Substitutions in a minibinder against a DUF2634 domain-containing protein

The site on this DUF2634 domain-containing protein poses a mixed chemical problem. Much of it is loop, with greasy side chains, charges and exposed backbone close together, and a binder must make up for the water it strips from any polar group it covers.

Target sequence: MATDLLYDEVTGDLVINDGHPIEISGVEELAQAVRSLLTTPKGTALNEDELGMDMSFLVGGFDEKMAVEAATEAIMQDKRILAVNDITVAPDYKRGVAVFNIAYSSTVGDVGTPQNTVAEVSLDAVNG

Starting binder, 63 residues: SPGLSKDERIALAIAEIARLLQEWVEKGGDIEEVARRAARILRENGMAEQQIRAWVRWIRALQ

The structures and effects on binding described here all come from computation, with no experiment behind them. Each step makes one substitution in the binder's parent sequence, the best design so far, and only a variant that ranks higher is carried forward.

Q: Binder Q51, in helix 3, hydrogen-bonds to target T39 and T40. What does Q51->H do?

A: The variant is predicted to bind far more weakly, with no reliable placement on the target. Histidine's rigid ring probably cannot match the reach and bonding geometry of the glutamine amide.

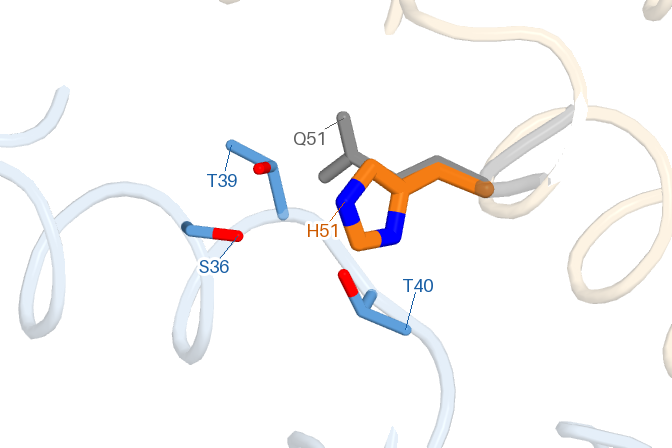
Q51->H beside target S36, T39 and T40, with the old side chain gray, the new one orange and the target blue. Each close-up shows one of several predicted models, with close polar atoms joined by dashes; the discussion ignores those that don't recur across predictions.

Q: A18, in the binder's helix 1, rests against target L58. How does A18->E fare?

A: Predicted binding is much weaker, and the binder's position becomes uncertain. A larger, charged side chain likely suits this leucine surface poorly.

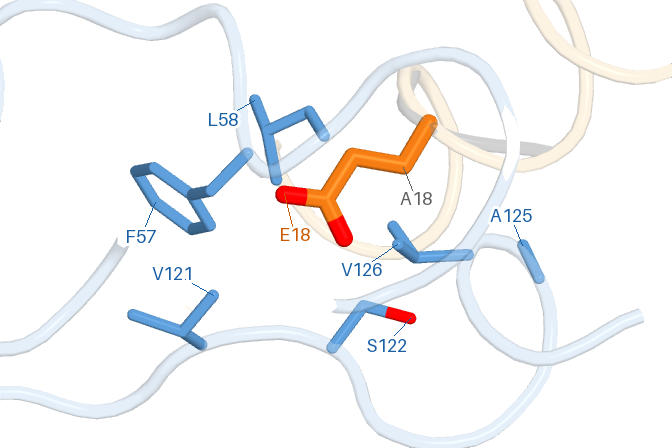
A18->E overlaid on the parent pose, near target F57 and L58.

Q: Binder L21, in helix 1, grazes target V59. What follows from L21->F?

A: It is expected to bind far more weakly, and no dependable complex emerges. The ring may be too bulky for this spot.

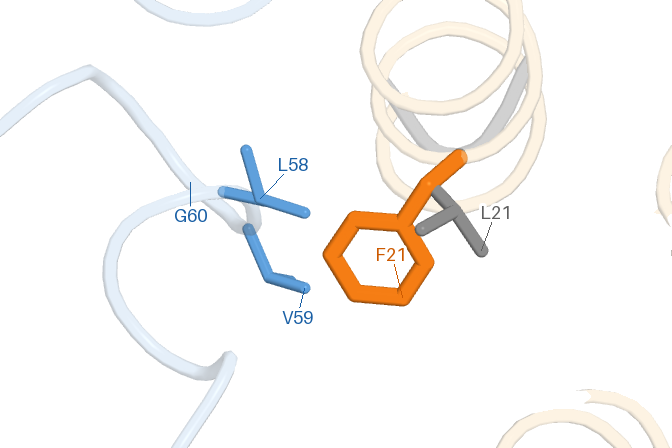
L21->F overlaid on the parent pose, with target L58, V59 and G60.

Q: Binder D7, in helix 1, forms a salt bridge with target R35 but lies near the like-charged target E9. What about D7->G?

A: Modelled binding weakens sharply, leaving the pose unresolved. Glycine offers nothing in place of the salt bridge, and its flexibility may loosen the helix.

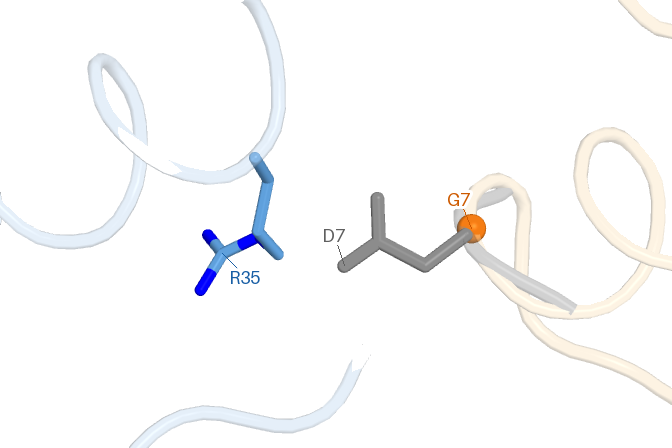
D7->G overlaid on the parent pose, with target R35.

Q: What happens with L21->I, at the helix 1 position that brushes target V59?

A: This variant is predicted to bind more tightly and becomes the parent sequence. I21 touches V59 just as lightly, so the contacts do not explain the gain.

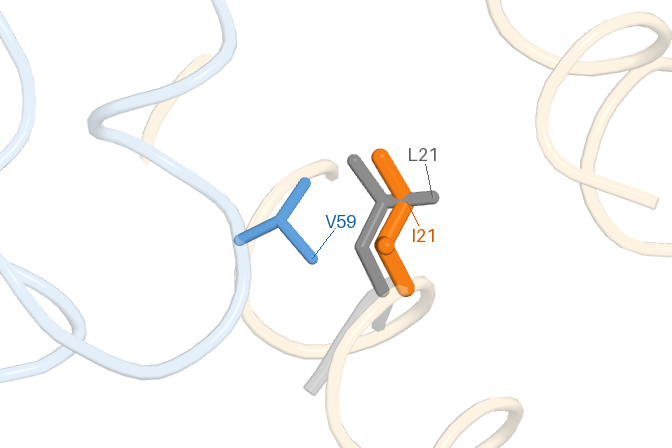
L21->I beside target V59.

Q: Binder E8, in helix 1, pairs with target R95 and sits near the acidic target E120. How does E8->W compare?

A: Far weaker binding is predicted, without a trustworthy pose. Losing the salt bridge and adding bulk probably outweigh any relief from repulsion.

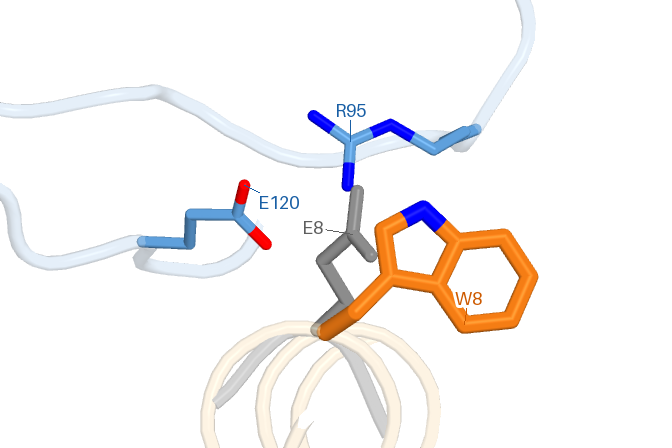
E8->W overlaid on the parent pose, with target R95 and E120.

Q: Binder R19, in helix 1, just reaches target D124. What does R19->H change?

A: The design is predicted to bind more weakly. H19 keeps no consistent target contact, and binder L12 loses its packing against target R95, which suggests a small shift along the helix.

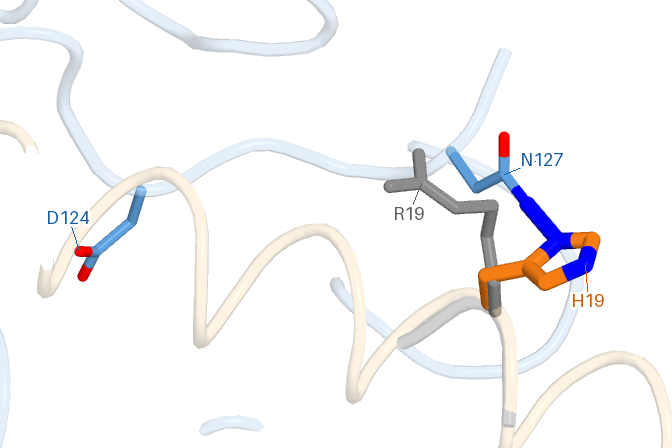
R19->H with target D124 and N127.

Q: Binder I21 lightly touches target V59. Where does I21->Y lead?

A: Computed binding is much weaker, and the arrangement is uncertain. Both aromatic residues tried here fare badly, so the position seems to prefer a compact aliphatic side chain.

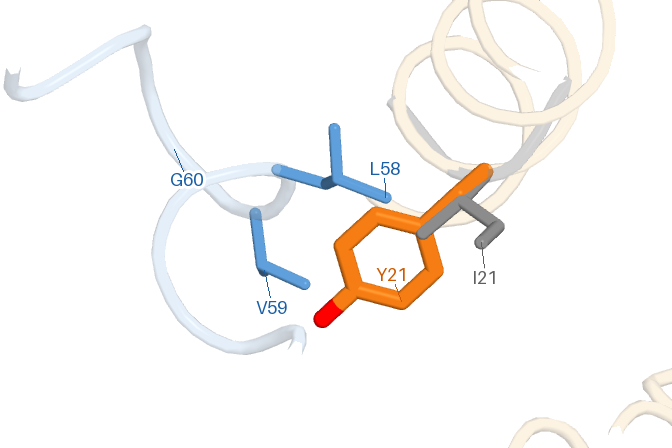
I21->Y overlaid on the parent pose, with target L58, V59 and G60.

Q: Binder A15, in helix 1, lies against target S122. What is the effect of A15->Y?

A: The prediction is for far weaker binding, with no settled pose. A rigid ring may not fit where the helix approaches this target loop.

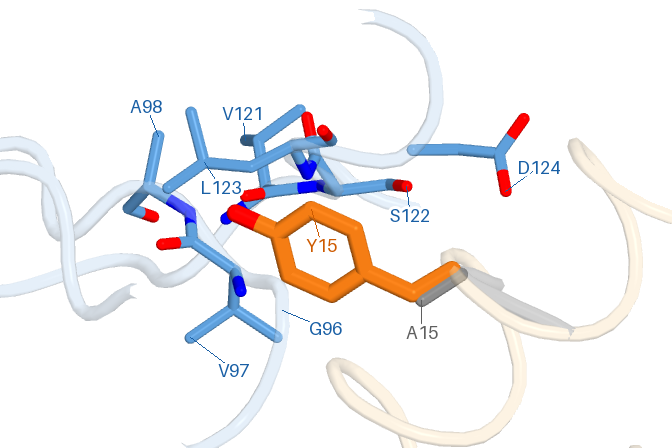
A15->Y overlaid on the parent pose, near target G96, S122 and D124.

Q: Binder S5, in the loop before helix 1, contacts target E9. How does S5->L do?

A: It is predicted to bind much more weakly and cannot be placed reliably. Serine often caps the start of a helix, and leucine may remove that support.

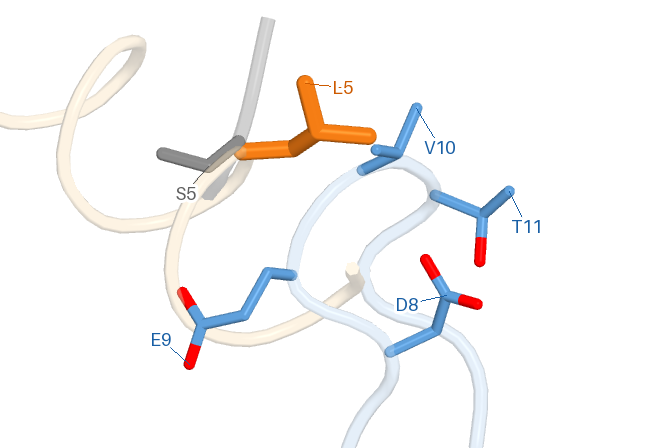
S5->L overlaid on the parent pose, with target E9 and V10.

Q: A15->E replaces the methyl group beside target S122 with an acid. What results?

A: Expected binding is far weaker, and the pose is in doubt. The likely cost is pulling a carboxylate out of water into a close-fitting space.

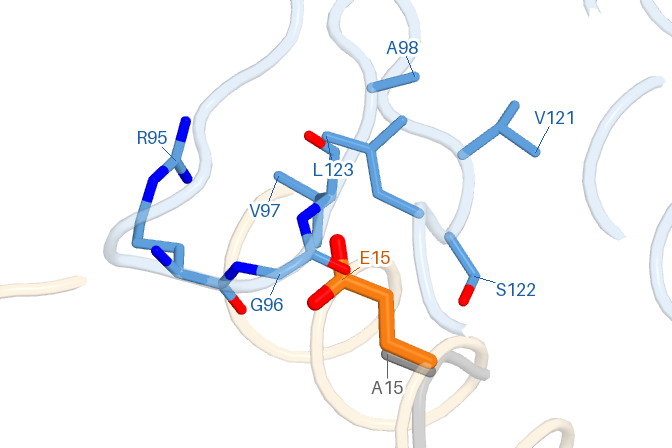
A15->E overlaid on the parent pose, near target R95, G96 and S122.

Q: M47, in a binder loop, skims target T39. What comes of M47->I?

A: The variant is modelled to bind much more weakly, with no clear placement. So light a contact does not explain this, though a branched side chain might disturb the binder's own packing.

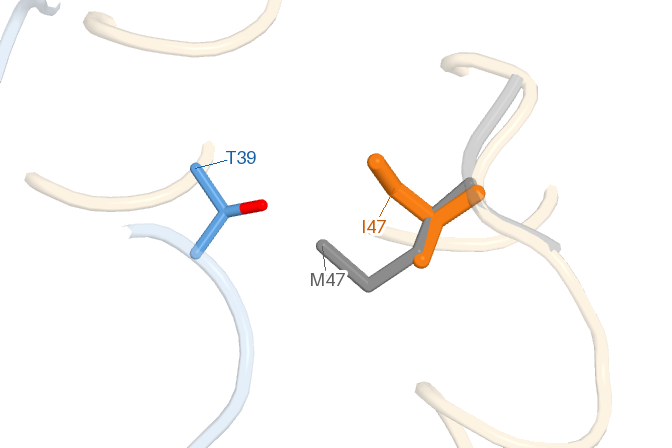
M47->I overlaid on the parent pose, with target T39.

Q: Binder Q22, in helix 1, sits against target G60 and hydrogen-bonds to its backbone. What does Q22->N bring?

A: Tighter binding is predicted, and N22 joins I21 in the parent sequence. It hydrogen-bonds to the backbone of both target L58 and G60 and nestles against target V59. Being one carbon shorter apparently positions the amide better along this loop.

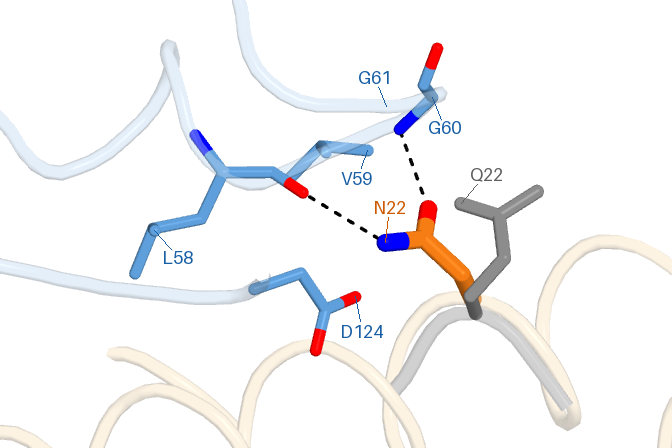
Q22->N with target L58, V59 and G60.

Q: Binder W55, in helix 3, hydrogen-bonds to the backbone of target T39 and covers target P41, M55 and L58. How does W55->F fare?

A: Predicted binding is far weaker, with no convincing pose. Phenylalanine is smaller and lacks the indole NH, so both packing and hydrogen bonding probably suffer.

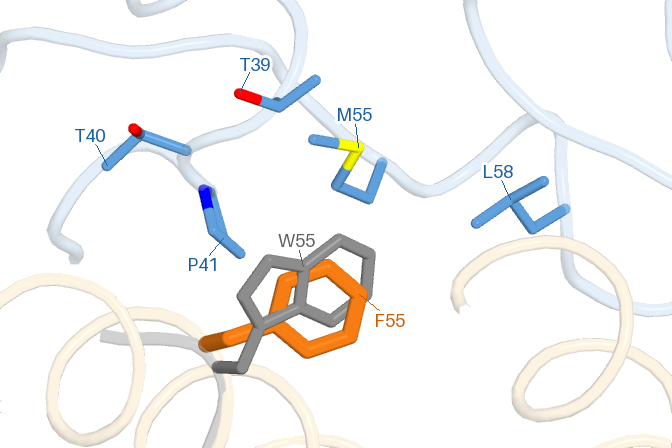
W55->F overlaid on the parent pose, with target T39, P41, M55 and L58.

Q: Binder L62, late in helix 3, makes glancing contact with target V59. What about L62->V?

A: This step is expected to weaken binding greatly and leaves the pose uncertain. The contact alone explains little, but valine's lower preference for helices may contribute.

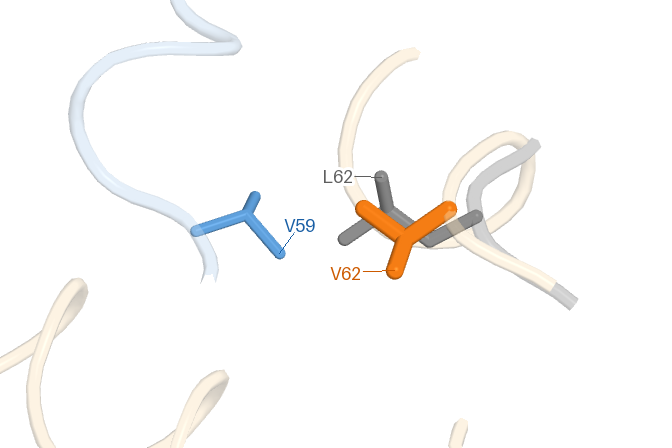
L62->V overlaid on the parent pose, with target V59.

Q: W55->L replaces the indole that meets target T39, P41, M55 and L58. What happens?

A: It is predicted to bind far more weakly, again without a reliable complex. Together with the phenylalanine variant, this suggests that hydrophobicity alone cannot stand in for tryptophan.

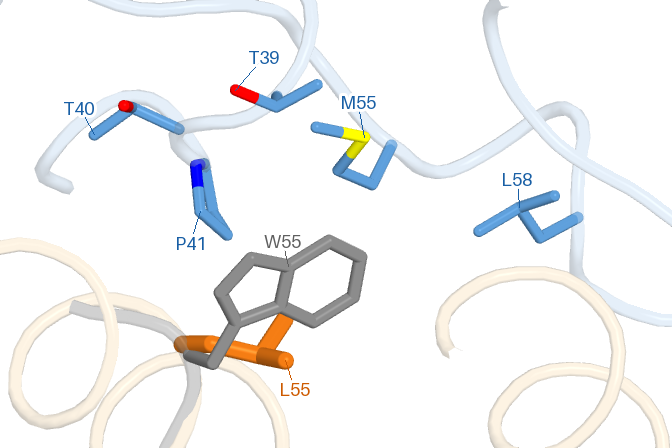
W55->L overlaid on the parent pose, with target T39, P41, M55 and L58.

Q: Binder Q50, in helix 3, has no lasting contact with the target. What does Q50->Y do?

A: The variant is predicted to bind more tightly, so Y50 enters the parent sequence. It only brushes target S36. The ring may cover a little more surface, but that faint contact hardly explains the gain.

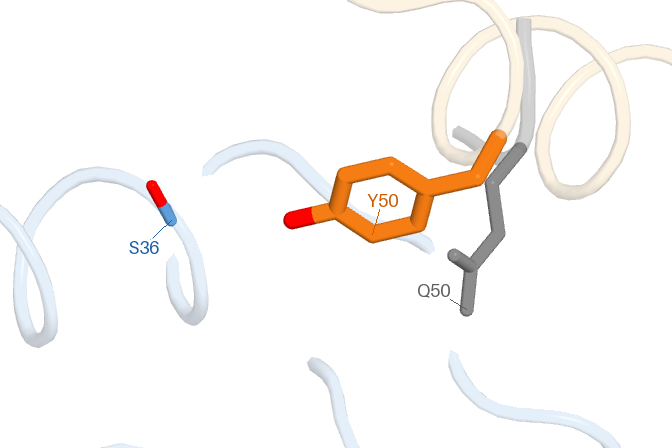
Q50->Y beside target S36.

Q: Binder D7 still pairs with target R35, close to target E9. How does D7->W compare?

A: Predicted binding is about unchanged, and D7 stays. W7 lies against both E9 and R35. This packing, with the repulsion gone, may repay the lost salt bridge in a way that glycine, tried in an earlier parent, cannot.

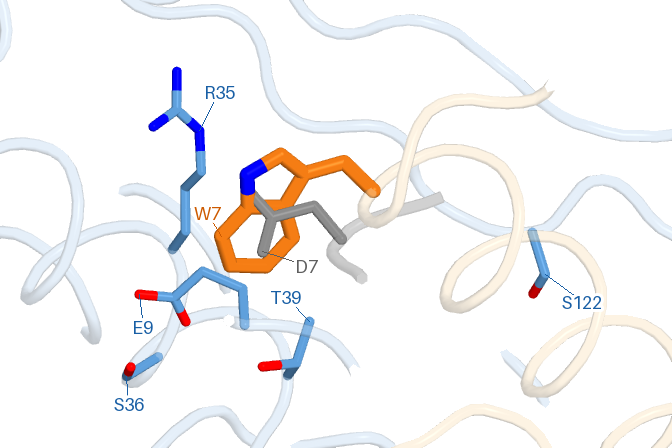
D7->W with target E9 and R35.

Q: Binder A15 now rests on target D124, and their backbones share a hydrogen bond. What follows from A15->L?

A: It is expected to bind about as tightly, so A15 is kept. L15 contacts target G96, S122 and D124 but lacks the backbone bond, perhaps an even trade. Leucine may fit because it is neither charged like glutamate nor rigid like tyrosine, although the parent differs from those steps.

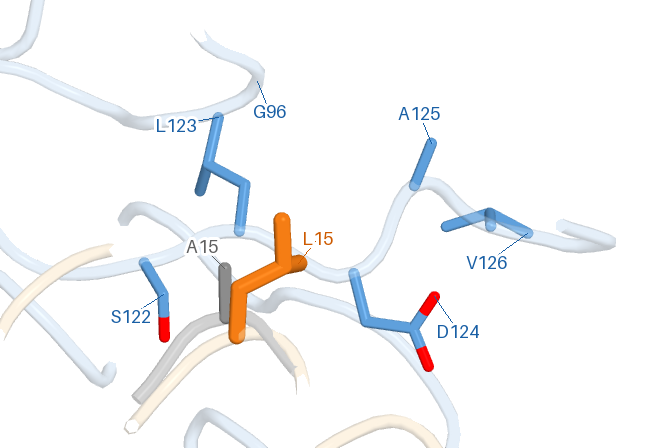
A15->L with target G96, S122 and D124.

The highest-ranked design combines L21->I, Q22->N and Q50->Y, and is predicted to bind far more tightly than the start.

Final sequence: SPGLSKDERIALAIAEIARLINEWVEKGGDIEEVARRAARILRENGMAEYQIRAWVRWIRALQ

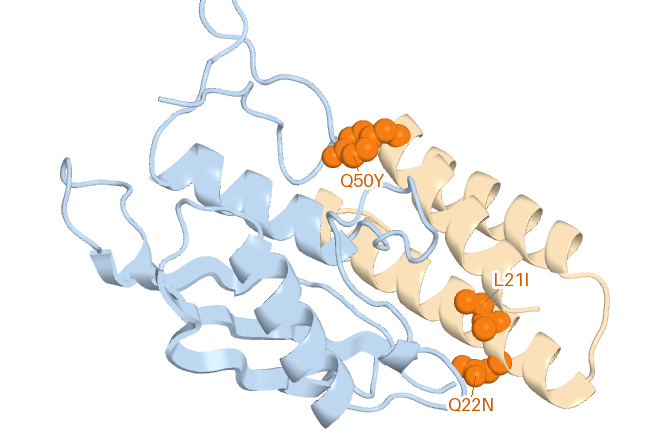
The final complex, with the target pale blue, the binder pale orange and the side chains changed by L21->I, Q22->N and Q50->Y as orange spheres.

The predictions favor a binder that covers the target's hydrophobic patch and hydrogen-bonds around it. Binder W55 and W58 lie over target P41, M55, L58 and V59, though W58 is never varied. Amides of suitable length supply polar contacts, with binder Q51 at target S36, T39 and T40, and binder N22 at the backbone of target L58 and G60. Binder D7 and R57 form salt bridges with target R35 and E48, respectively.

Elsewhere on the binder, the predictions favor isoleucine at 21, tyrosine at 50, alanine at 18, alanine or leucine at 15, and aspartate or tryptophan at 7, while keeping S5, E8, R19, M47 and L62. They disfavor aromatic rings at 15 or 21, acids at 15 or 18, glycine at 7, histidine at 51 and smaller hydrophobic replacements for W55.